# Mutating an antibody Fv at its interface with a cold shock domain

The starting design is an antibody Fv whose heavy chain (HC) and light chain (LC) sit across the strands and loops of a cold shock domain-containing protein from the Terrabacteria group. All structures and binding effects described here come from computational prediction rather than measurement.

Target: MAAAIDDGKITKIKGSDRQTGTVLWYSSARGFGFITSQSGPDVFVHRRAIVDGSILQEGQIVDYVEVAGQKGPQADEVRVRTP

Starting design: VH: QVQLQQSGPELVRPGASVKMSCKASGYSIDLYYMHWVKQRPGQALEWIGMIYALKGKITLNQKFRGKATLNVDKSSNTAYMQLSSLTSEDSAVYYCARFSPGSAYWGQGTTLTVSS VL: DIQMTQSPASLSASVGETVTITCRASENIDDNLTWYQQKQGKSPQLLVYNAANLAEGVPSRFSGSGSGTQFSLKINSLQPEDFGGYFCQHSFGGQGTFGGGTKLEVK

Backbone model:
């Protein structure tokens, strides 16, 4: 699925299947990081998108819903999968 | 159990290329980064780069651009690194590693000796 | 790029002494700091992750501390098996950088 990026607007793709990726890095101090997508560019993740409020760590396997953002794909409803 | 088994020692001439392997067992490499690390005798560990096995995404330390090439063969669960244009400065032990939350898995190392 | 400065490079101590090794990051890395022990001729072994968490099987005489830019590894009551190499690493920002290492030698 290609991310839908509207000129400066975030458009959520309703009903999208969950994707699986791997945390590339995450900064708890800055409240964001990136997930390596299986097929597309790296996916931005903000702390508010993490369902259980946990702090992500490099190398964690996560699943998420990919949504369009102003500067590229973003993750929503992010959950850590058991390794 | 997770294990990383690296290929055996290499003795090569300057100017040649070498390809070394890192076979993973106890997990599928698909959703993990495989890291490569250089260590010259008595010196610090030096990060070479990493590859995301599922899609072959590579991130290299700029020092190793043009020197190191990373690949994976998902069907054999094996990562590869090729070093080109070898000089004596490339003589080192090379490790593969998987870094995960709360754990680190290292191969046993491959010794490369570049000798005239 | 985030640089790691590890000190001291070399340290002599006796069995039973307490030693501290430090790493400084050039930028805030939160608690994304890992400590390894490396015996001569062997692969590194994980000691501490996320700055302060002991890895499974690591004796409690090891402890890590710090956050942000300043980090320490403390070894209480050194044992003969503790002599060897020690390295810090960060993996923040999608890169891996190691400190220069500390060689801990018996006095």
């Amino acid at each position: 699925m290609a991310a839908a990026i509207d000129d400066g607007k975030i458009t959520k793709i309703k009903g999208s299947d969950r994707q699986t990726g791997t945390v590339l890095w995450y900064s708890s101090a800055r409240g964001f990081g990136f997930i390596t997508s299986q097929s597309g560019p790296d996916v931005f993740v903000h702390r508010r998108a993490i369902v259980d409020g946990s702090i992500l760590q490099e190398g964690q396997i996560v699943d998420y819903v990919e949504v369009a953002g102003q500067k590229g794909p973003q993750a929503d409803e992010v959950r850590v999968r058991t390794p | 159990q997770v294990q990383l088994q690296q290929s055996g020692p290499e003795l090569v001439r300057p100017g040649a290329s070498v390809k070394m392997s890192c076979k993973a067992s106890g997990y599928s490499i698909d959703l993990y980064y495989m890291h490569w690390v250089k260590q010259r005798p008595g010196q610090a560990l030096e990060w070479i780069g990493m590859i995301y096995a599922l899609k072959g995404k590579i991130t290299l330390n700029q020092k190793f651009r043009g020197k190191a090439t990373l690949n994976v063969d998902k069907s054999s669960n094996t990562a590869y690194m090729q070093l080109s244009s070898l000089t004596s400065e490339d003589s080192a032990v090379y490790y593969c590693a998987r870094f995960s939350p709360g754990s680190a898995y290292w191969g046993q190392g491959t010794t490369l000796t570049v000798s005239s | 790029d985030i640089q790691m400065t590890q000190s001291p490079a070399s340290l002599s101590a006796s069995v039973g002494e307490t030693v501290t090794i430090t790493c400084r990051a050039s930028e805030n890395i939160d608690d994304n700091l890992t400590w390894y022990q490396q015996k001569q001729g062997k692969s590194p072994q994980l000691l501490v992750y996320n700055a302060a968490n002991l890895a499974e099987g690591v004796p409690s005489r090891f402890s890590g501390s710090g956050s942000g830019t300043q980090f320490s590894l403390k070894i209480n009551s050194l044992q003969p098996e503790d002599f060897g190499g020690y390295f810090c690493q960060h993996s923040f920002g999608g890169q891996g950088t190691f400190g220069g290492g500390t060689k801990l030698e018996v006095k």

Numbering is sequential along each chain, and residues without an HC or LC label belong to the target. HC Leu31, Tyr32, Tyr33 and Tyr52 cover a strand surface comprising Thr22, Leu24, Thr36 and Ile61. HC Lys55 and Lys57 reach the loop from Ser37 to Asp42, and HC Pro101 rests beside Gly59. LC Asp30 and Phe92 meet the stretch from Ser27 to Arg30, while LC Ser91 hydrogen-bonds to Glu58. Each step mutates the best design so far, called the parent sequence.

## 1. HC L54I and LC G94S

Grafting HC L54I and LC G94S onto the parent sequence greatly loosens its predicted grip. HC Leu54 in the parent lies against Gln38, and LC Gly94 grazes Leu24 and Trp25. The variant has no reliable pose to explain the loss and is discarded.

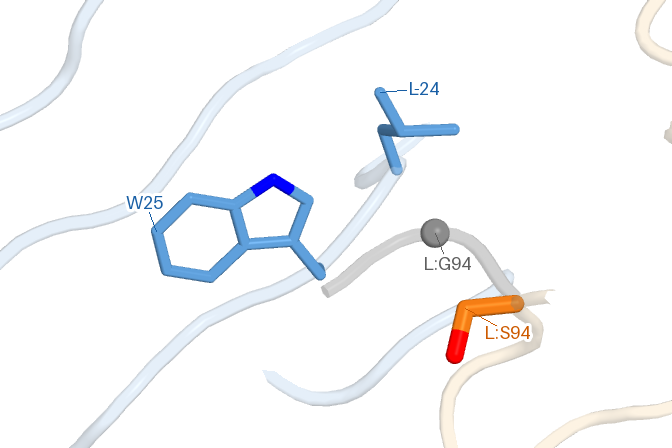
LC G94S overlaid on the parent pose near Leu24 and Trp25, with the old residue gray, the new one orange and target residues blue. Throughout, dashed lines are the polar contacts of just the one model drawn; the text counts only contacts that most of the models share.

## 2. LC G93R

Introduced alone, LC G93R improves predicted binding and is carried forward. Glycine hardly reaches Trp25, whereas arginine packs against it. A long, cationic side chain suits an aromatic face, which probably accounts for the gain.

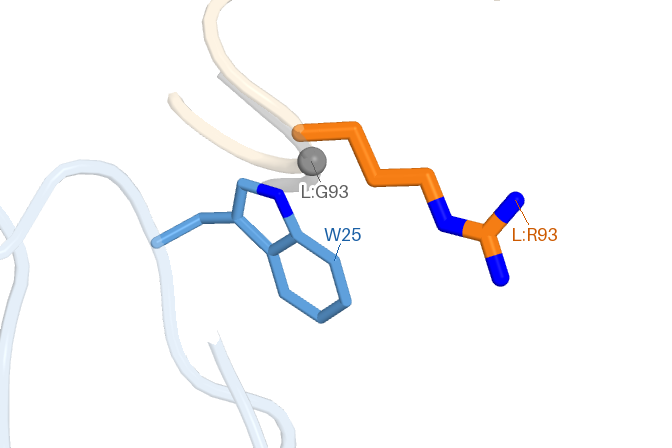
LC G93R beside Trp25.

## 3. HC D30T and LC G96K

The HC D30T, LC G96K variant is expected to lose affinity. LC Lys96 forms a new salt bridge with Glu58, while neither residue at HC 30 holds the target. However, HC Tyr33 loses its hydrogen bond to Thr36, and HC Tyr52 switches its own from Thr22 to Thr36. This rearrangement may outweigh the bridge, and the parent sequence stays.

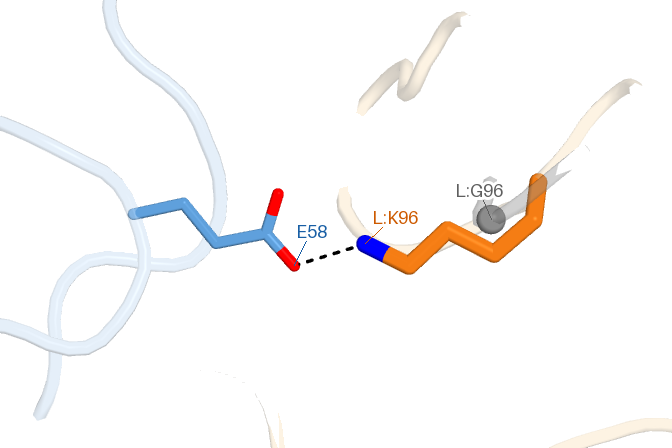
LC G96K beside Glu58.

## 4. HC S100V and LC F92R

Were the binder to take on HC S100V and LC F92R, the result would be a large predicted loss of binding. HC Ser100 only skims Glu58 and Gly59, but LC Phe92 packs against Trp25 and Ser27. Arginine there might be repelled by nearby Arg30, although no dependable pose supports this. Neither mutation is kept.

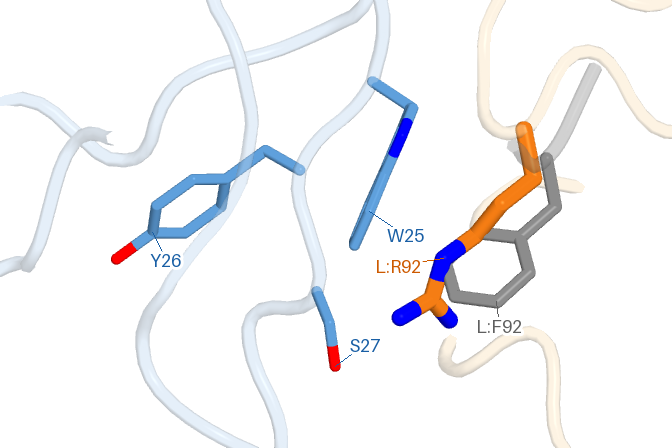
LC F92R overlaid on the parent pose near Trp25, Tyr26 and Ser27.

## 5. HC Y32R and Y33W

With HC Y32R and Y33W, modelled binding is about as strong as before, so the parent sequence stands. HC Arg32 preserves the packing on Ile61, adding a salt bridge to Asp6 and a hydrogen bond to the Gly59 backbone. HC Trp33 reproduces tyrosine's contacts with Leu24 and Thr36. The extra polar contacts bring no evident benefit.

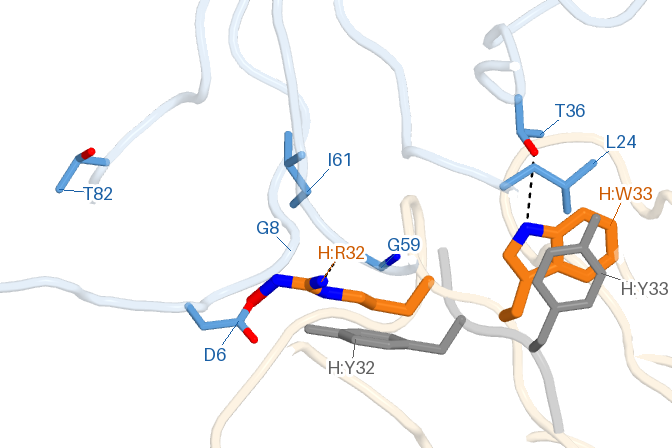
HC Y32R and Y33W with Asp6, Leu24, Thr36, Gly59 and Ile61.

## 6. HC L54I and LC G96K

Adding HC L54I and LC G96K tightens the predicted grip, and both join the parent sequence. Isoleucine packs on Gln38 as leucine does, and LC Lys96 again pairs with Glu58, now leaving the HC tyrosines' hydrogen bonds intact. HC Lys55 also settles against Ser37 and Gln38. Neither mutation is isolated, but their success together casts suspicion on their earlier partners, LC G94S and HC D30T.

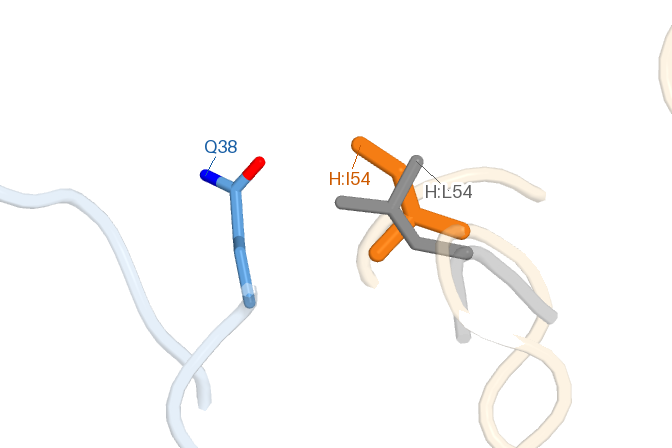
HC L54I beside Gln38.

## 7. HC F99V

HC F99V is a neutral change for predicted binding and is not retained. Phenylalanine only brushes Glu58 and Gly59, and valine only Gly59, so the ring apparently contributes little.

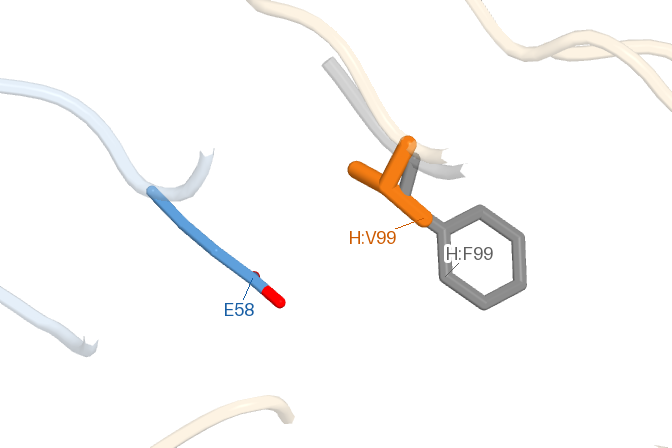
HC F99V near Glu58.

## 8. HC L31I and Y32F

The HC L31I, Y32F variant should roughly keep the parent's computed affinity and does not replace it. HC Ile31 maintains the packing on Gln38 and Ile61 and the backbone hydrogen bond to Thr22. HC Phe32 still covers Ile61, suggesting that the tyrosine hydroxyl is dispensable.

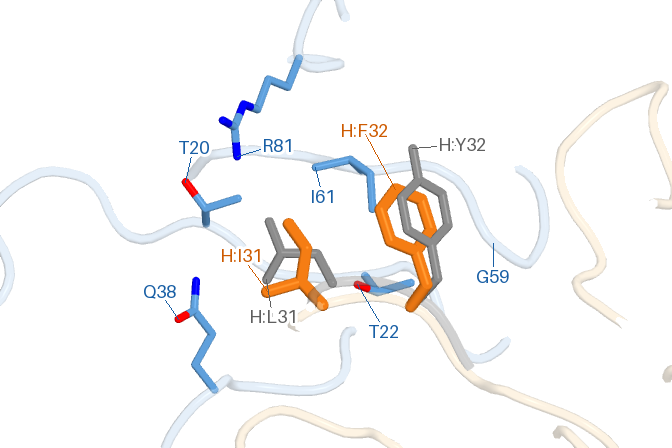
HC L31I and Y32F with Thr22, Gln38 and Ile61.

## 9. LC R93Y and K96T

Taking on LC R93Y and K96T would cause a steep fall in predicted binding. The pair removes the arginine on Trp25 and the lysine that bridges to Glu58, which threonine is too short and uncharged to replace. With no trustworthy pose, the loss cannot be apportioned, and both are dropped.

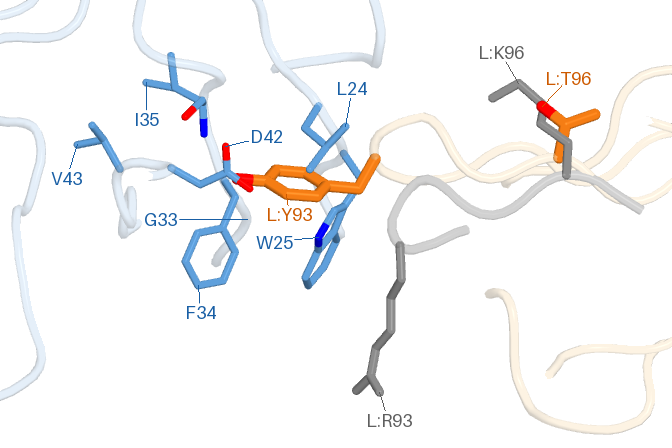
LC R93Y and K96T overlaid on the parent pose near Leu24, Trp25, Phe34 and Asp42.

## 10. HC Y33N and LC D30I

Carrying HC Y33N and LC D30I, the binder is predicted to bind far more weakly, and the parent sequence stays. Asparagine lacks the ring that covers Leu24 and Thr36. Isoleucine can supply neither LC Asp30's hydrogen bond to Ser27 nor its salt bridge with Arg30. Either could matter, but the pose is too uncertain to tell.

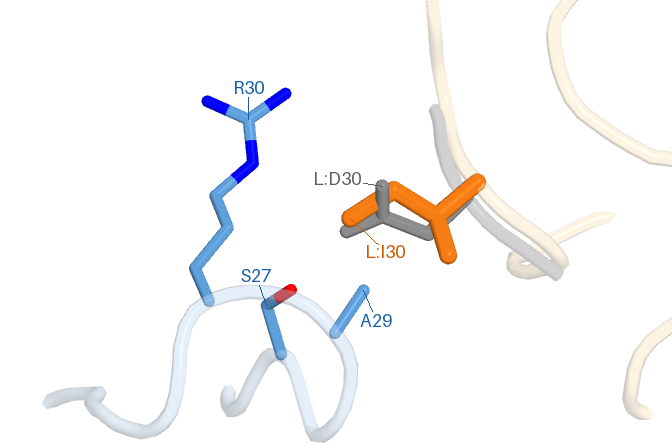
LC D30I overlaid on the parent pose near Ser27, Ala29 and Arg30.

## 11. HC K57R and LC K96G

Grafting on HC K57R and LC K96G loosens the modelled grip, so neither is kept. HC Arg57 preserves the salt bridge with Asp42 and adds a hydrogen bond to Thr36. LC Gly96 gives up the bridge to Glu58, the likelier source of the loss.

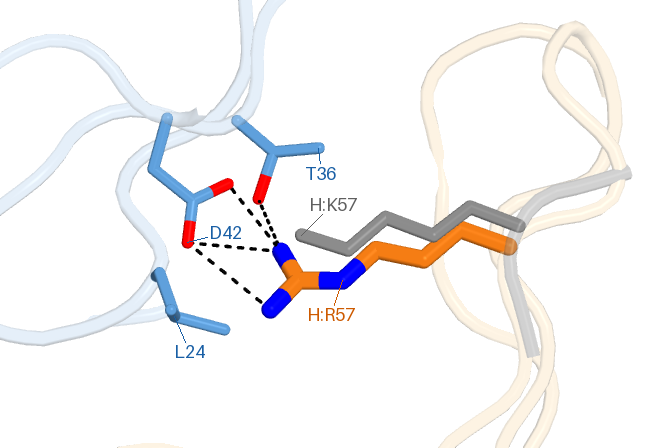
HC K57R with Leu24, Thr36 and Asp42.

## 12. LC N32S and S91N

Together, LC N32S and S91N make little difference to predicted binding and are set aside. LC Ser32 loses only a marginal contact with Tyr26, and LC Asn91 takes over serine's hydrogen bond to Glu58. Either small donor seems adequate there.

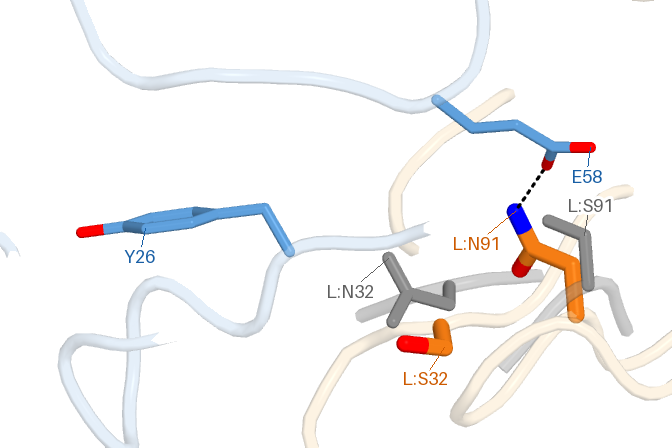
LC N32S and S91N with Tyr26 and Glu58.

## 13. HC S100V and P101G

The HC S100V, P101G variant is expected to gain affinity and becomes the parent sequence. Where serine scarcely meets Glu58, valine packs against Gly59 and Gln60. Glycine gives up proline's packing on Gln57, Gly59 and Gln60 but forms a hydrogen bond between the backbones at Glu58, plausibly using the amide hydrogen that proline lacks. The credit belongs to the pair. Valine's acceptance here also points toward LC F92R as the problem in step 4.

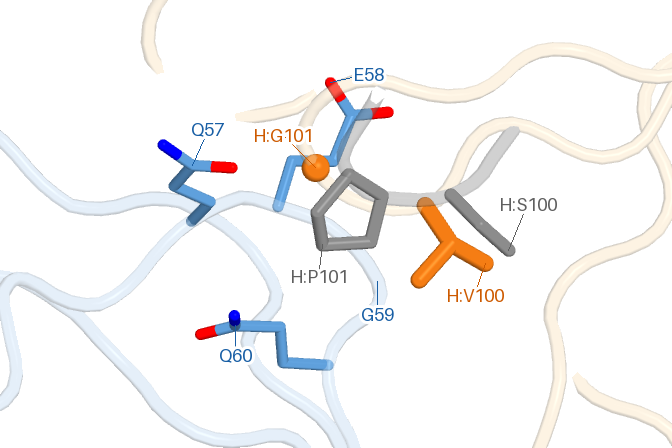
HC S100V and P101G with Gln57, Glu58, Gly59 and Gln60.

## 14. LC N32D and R93K

Were the binder to adopt LC N32D and R93K, predicted binding would hardly change, so the parent sequence remains. Lysine packs on Trp25 as arginine does. LC Asp32 loses a faint contact with Tyr26, and LC Asp30 its hydrogen bond to Ser27, at no apparent net cost.

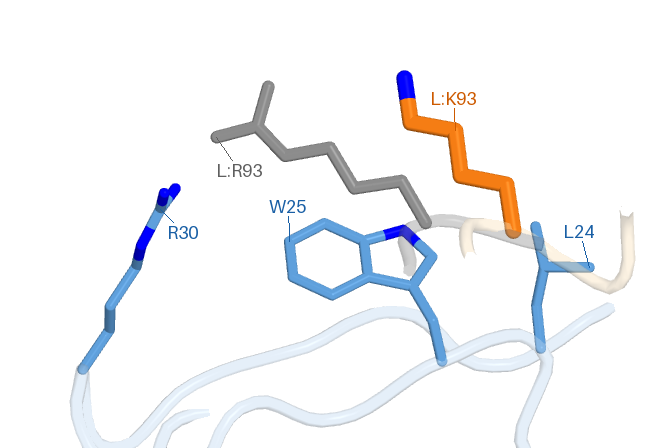
LC R93K with Leu24, Trp25 and Arg30.

## 15. HC F99Y and LC R93K

With HC F99Y and LC R93K, computed binding about matches the parent's, and neither is adopted. HC Tyr99 is as peripheral to Glu58 and Gly59 as phenylalanine. LC Lys93 again lies on Trp25, apparently tolerating the like charge of nearby Arg30.

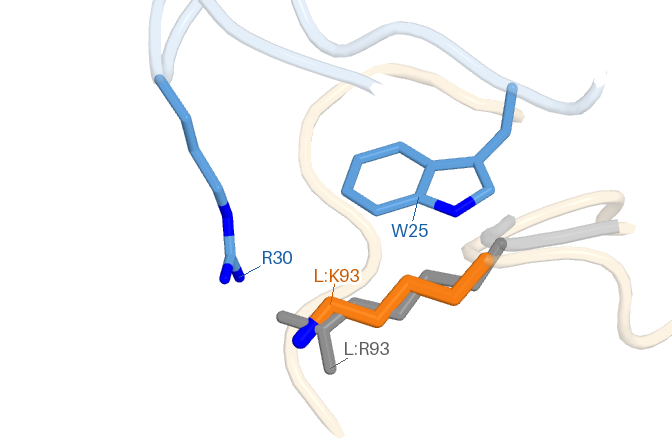
LC R93K with Trp25 and Arg30.

## 16. HC Y52W and LC F92I

Introducing HC Y52W and LC F92I leaves the predicted grip about the same, and the parent sequence stands. HC Trp52 keeps the hydrogen bond to Thr22 and extends its packing to Gly21, Ser37 and Gln38. Meanwhile, LC Ile92 loses phenylalanine's contact with Arg30, and HC Lys55 its hydrogen bonds to the Ser37 and Gly40 backbone. Gains and losses may cancel.

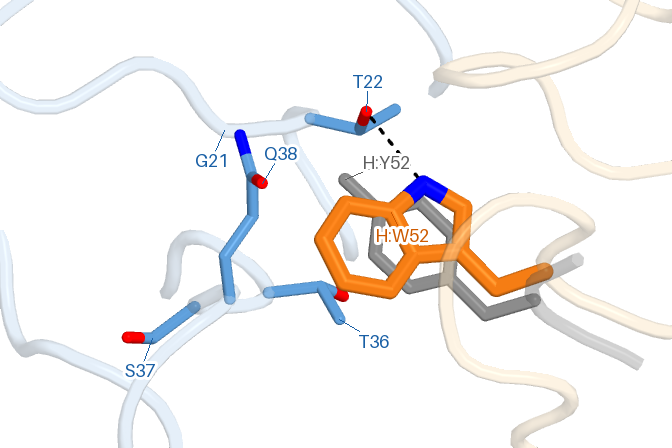
HC Y52W with Gly21, Thr22, Thr36, Ser37 and Gln38.

## 17. HC Y33H and LC N28K

HC Y33H with LC N28K is about neutral for predicted binding and is not carried forward. Histidine retains the packing on Leu24 and the hydrogen bond to Thr36, and now lies against Thr22. LC Lys28, like asparagine, only grazes Arg30.

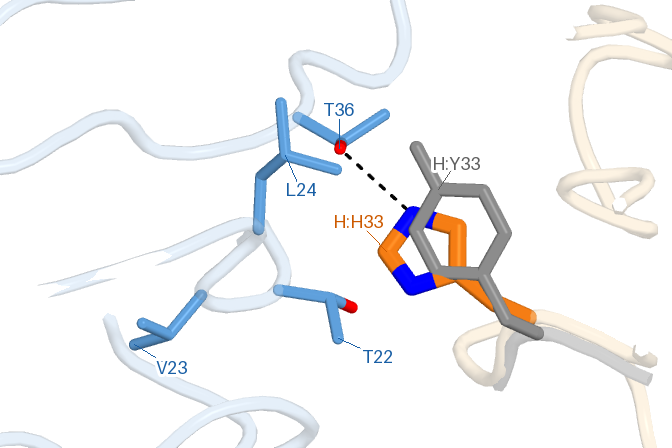
HC Y33H with Thr22, Leu24 and Thr36.

## What the target wants from a binder

The best design comes from step 13 and carries HC L54I, S100V and P101G with LC G93R and G96K. Its interface is confidently modelled, and it is predicted to bind far better than the starting design.

Final design: VH: QVQLQQSGPELVRPGASVKMSCKASGYSIDLYYMHWVKQRPGQALEWIGMIYAIKGKITLNQKFRGKATLNVDKSSNTAYMQLSSLTSEDSAVYYCARFVGGSAYWGQGTTLTVSS VL: DIQMTQSPASLSASVGETVTITCRASENIDDNLTWYQQKQGKSPQLLVYNAANLAEGVPSRFSGSGSGTQFSLKINSLQPEDFGGYFCQHSFRGQKTFGGGTKLEVK

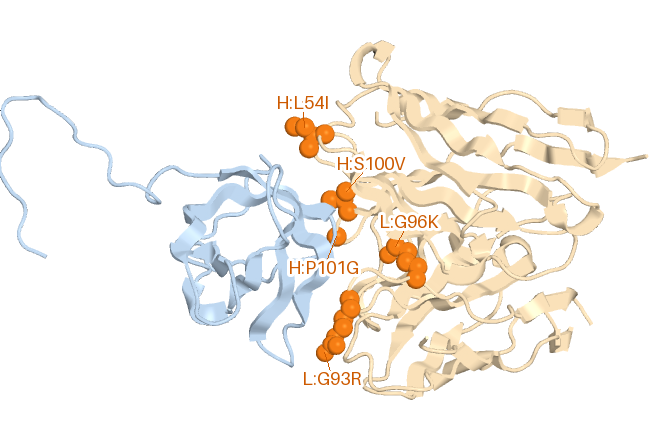
The whole final complex, with the target pale blue, the binder pale orange and side chains that differ from the start as orange spheres.

On the strand surface, the predictions favor hydrogen-bonding aromatics at HC 33 and 52, against Thr22, Leu24 and Thr36. HC 31 and 54 suit aliphatic side chains beside Gln38, while HC 32 accepts varied large residues over Ile61. Trp25 prefers arginine or lysine at LC 93. Around Glu58, the favored arrangement combines lysine at LC 96, a small donor at LC 91, and valine and glycine at HC 100 and 101. The best design also keeps complementary charges, with HC Lys57 facing Asp42 and LC Asp30 facing Arg30.

The predictions discourage removing these charges or the ring at HC 33, and introducing LC Arg92, LC Tyr93, LC Ser94 or HC Thr30, although each warning rests on paired mutations. The substitutions tried at the marginal positions HC 99, LC 28 and LC 32 offer little, and extra contacts alone do not ensure better predicted binding.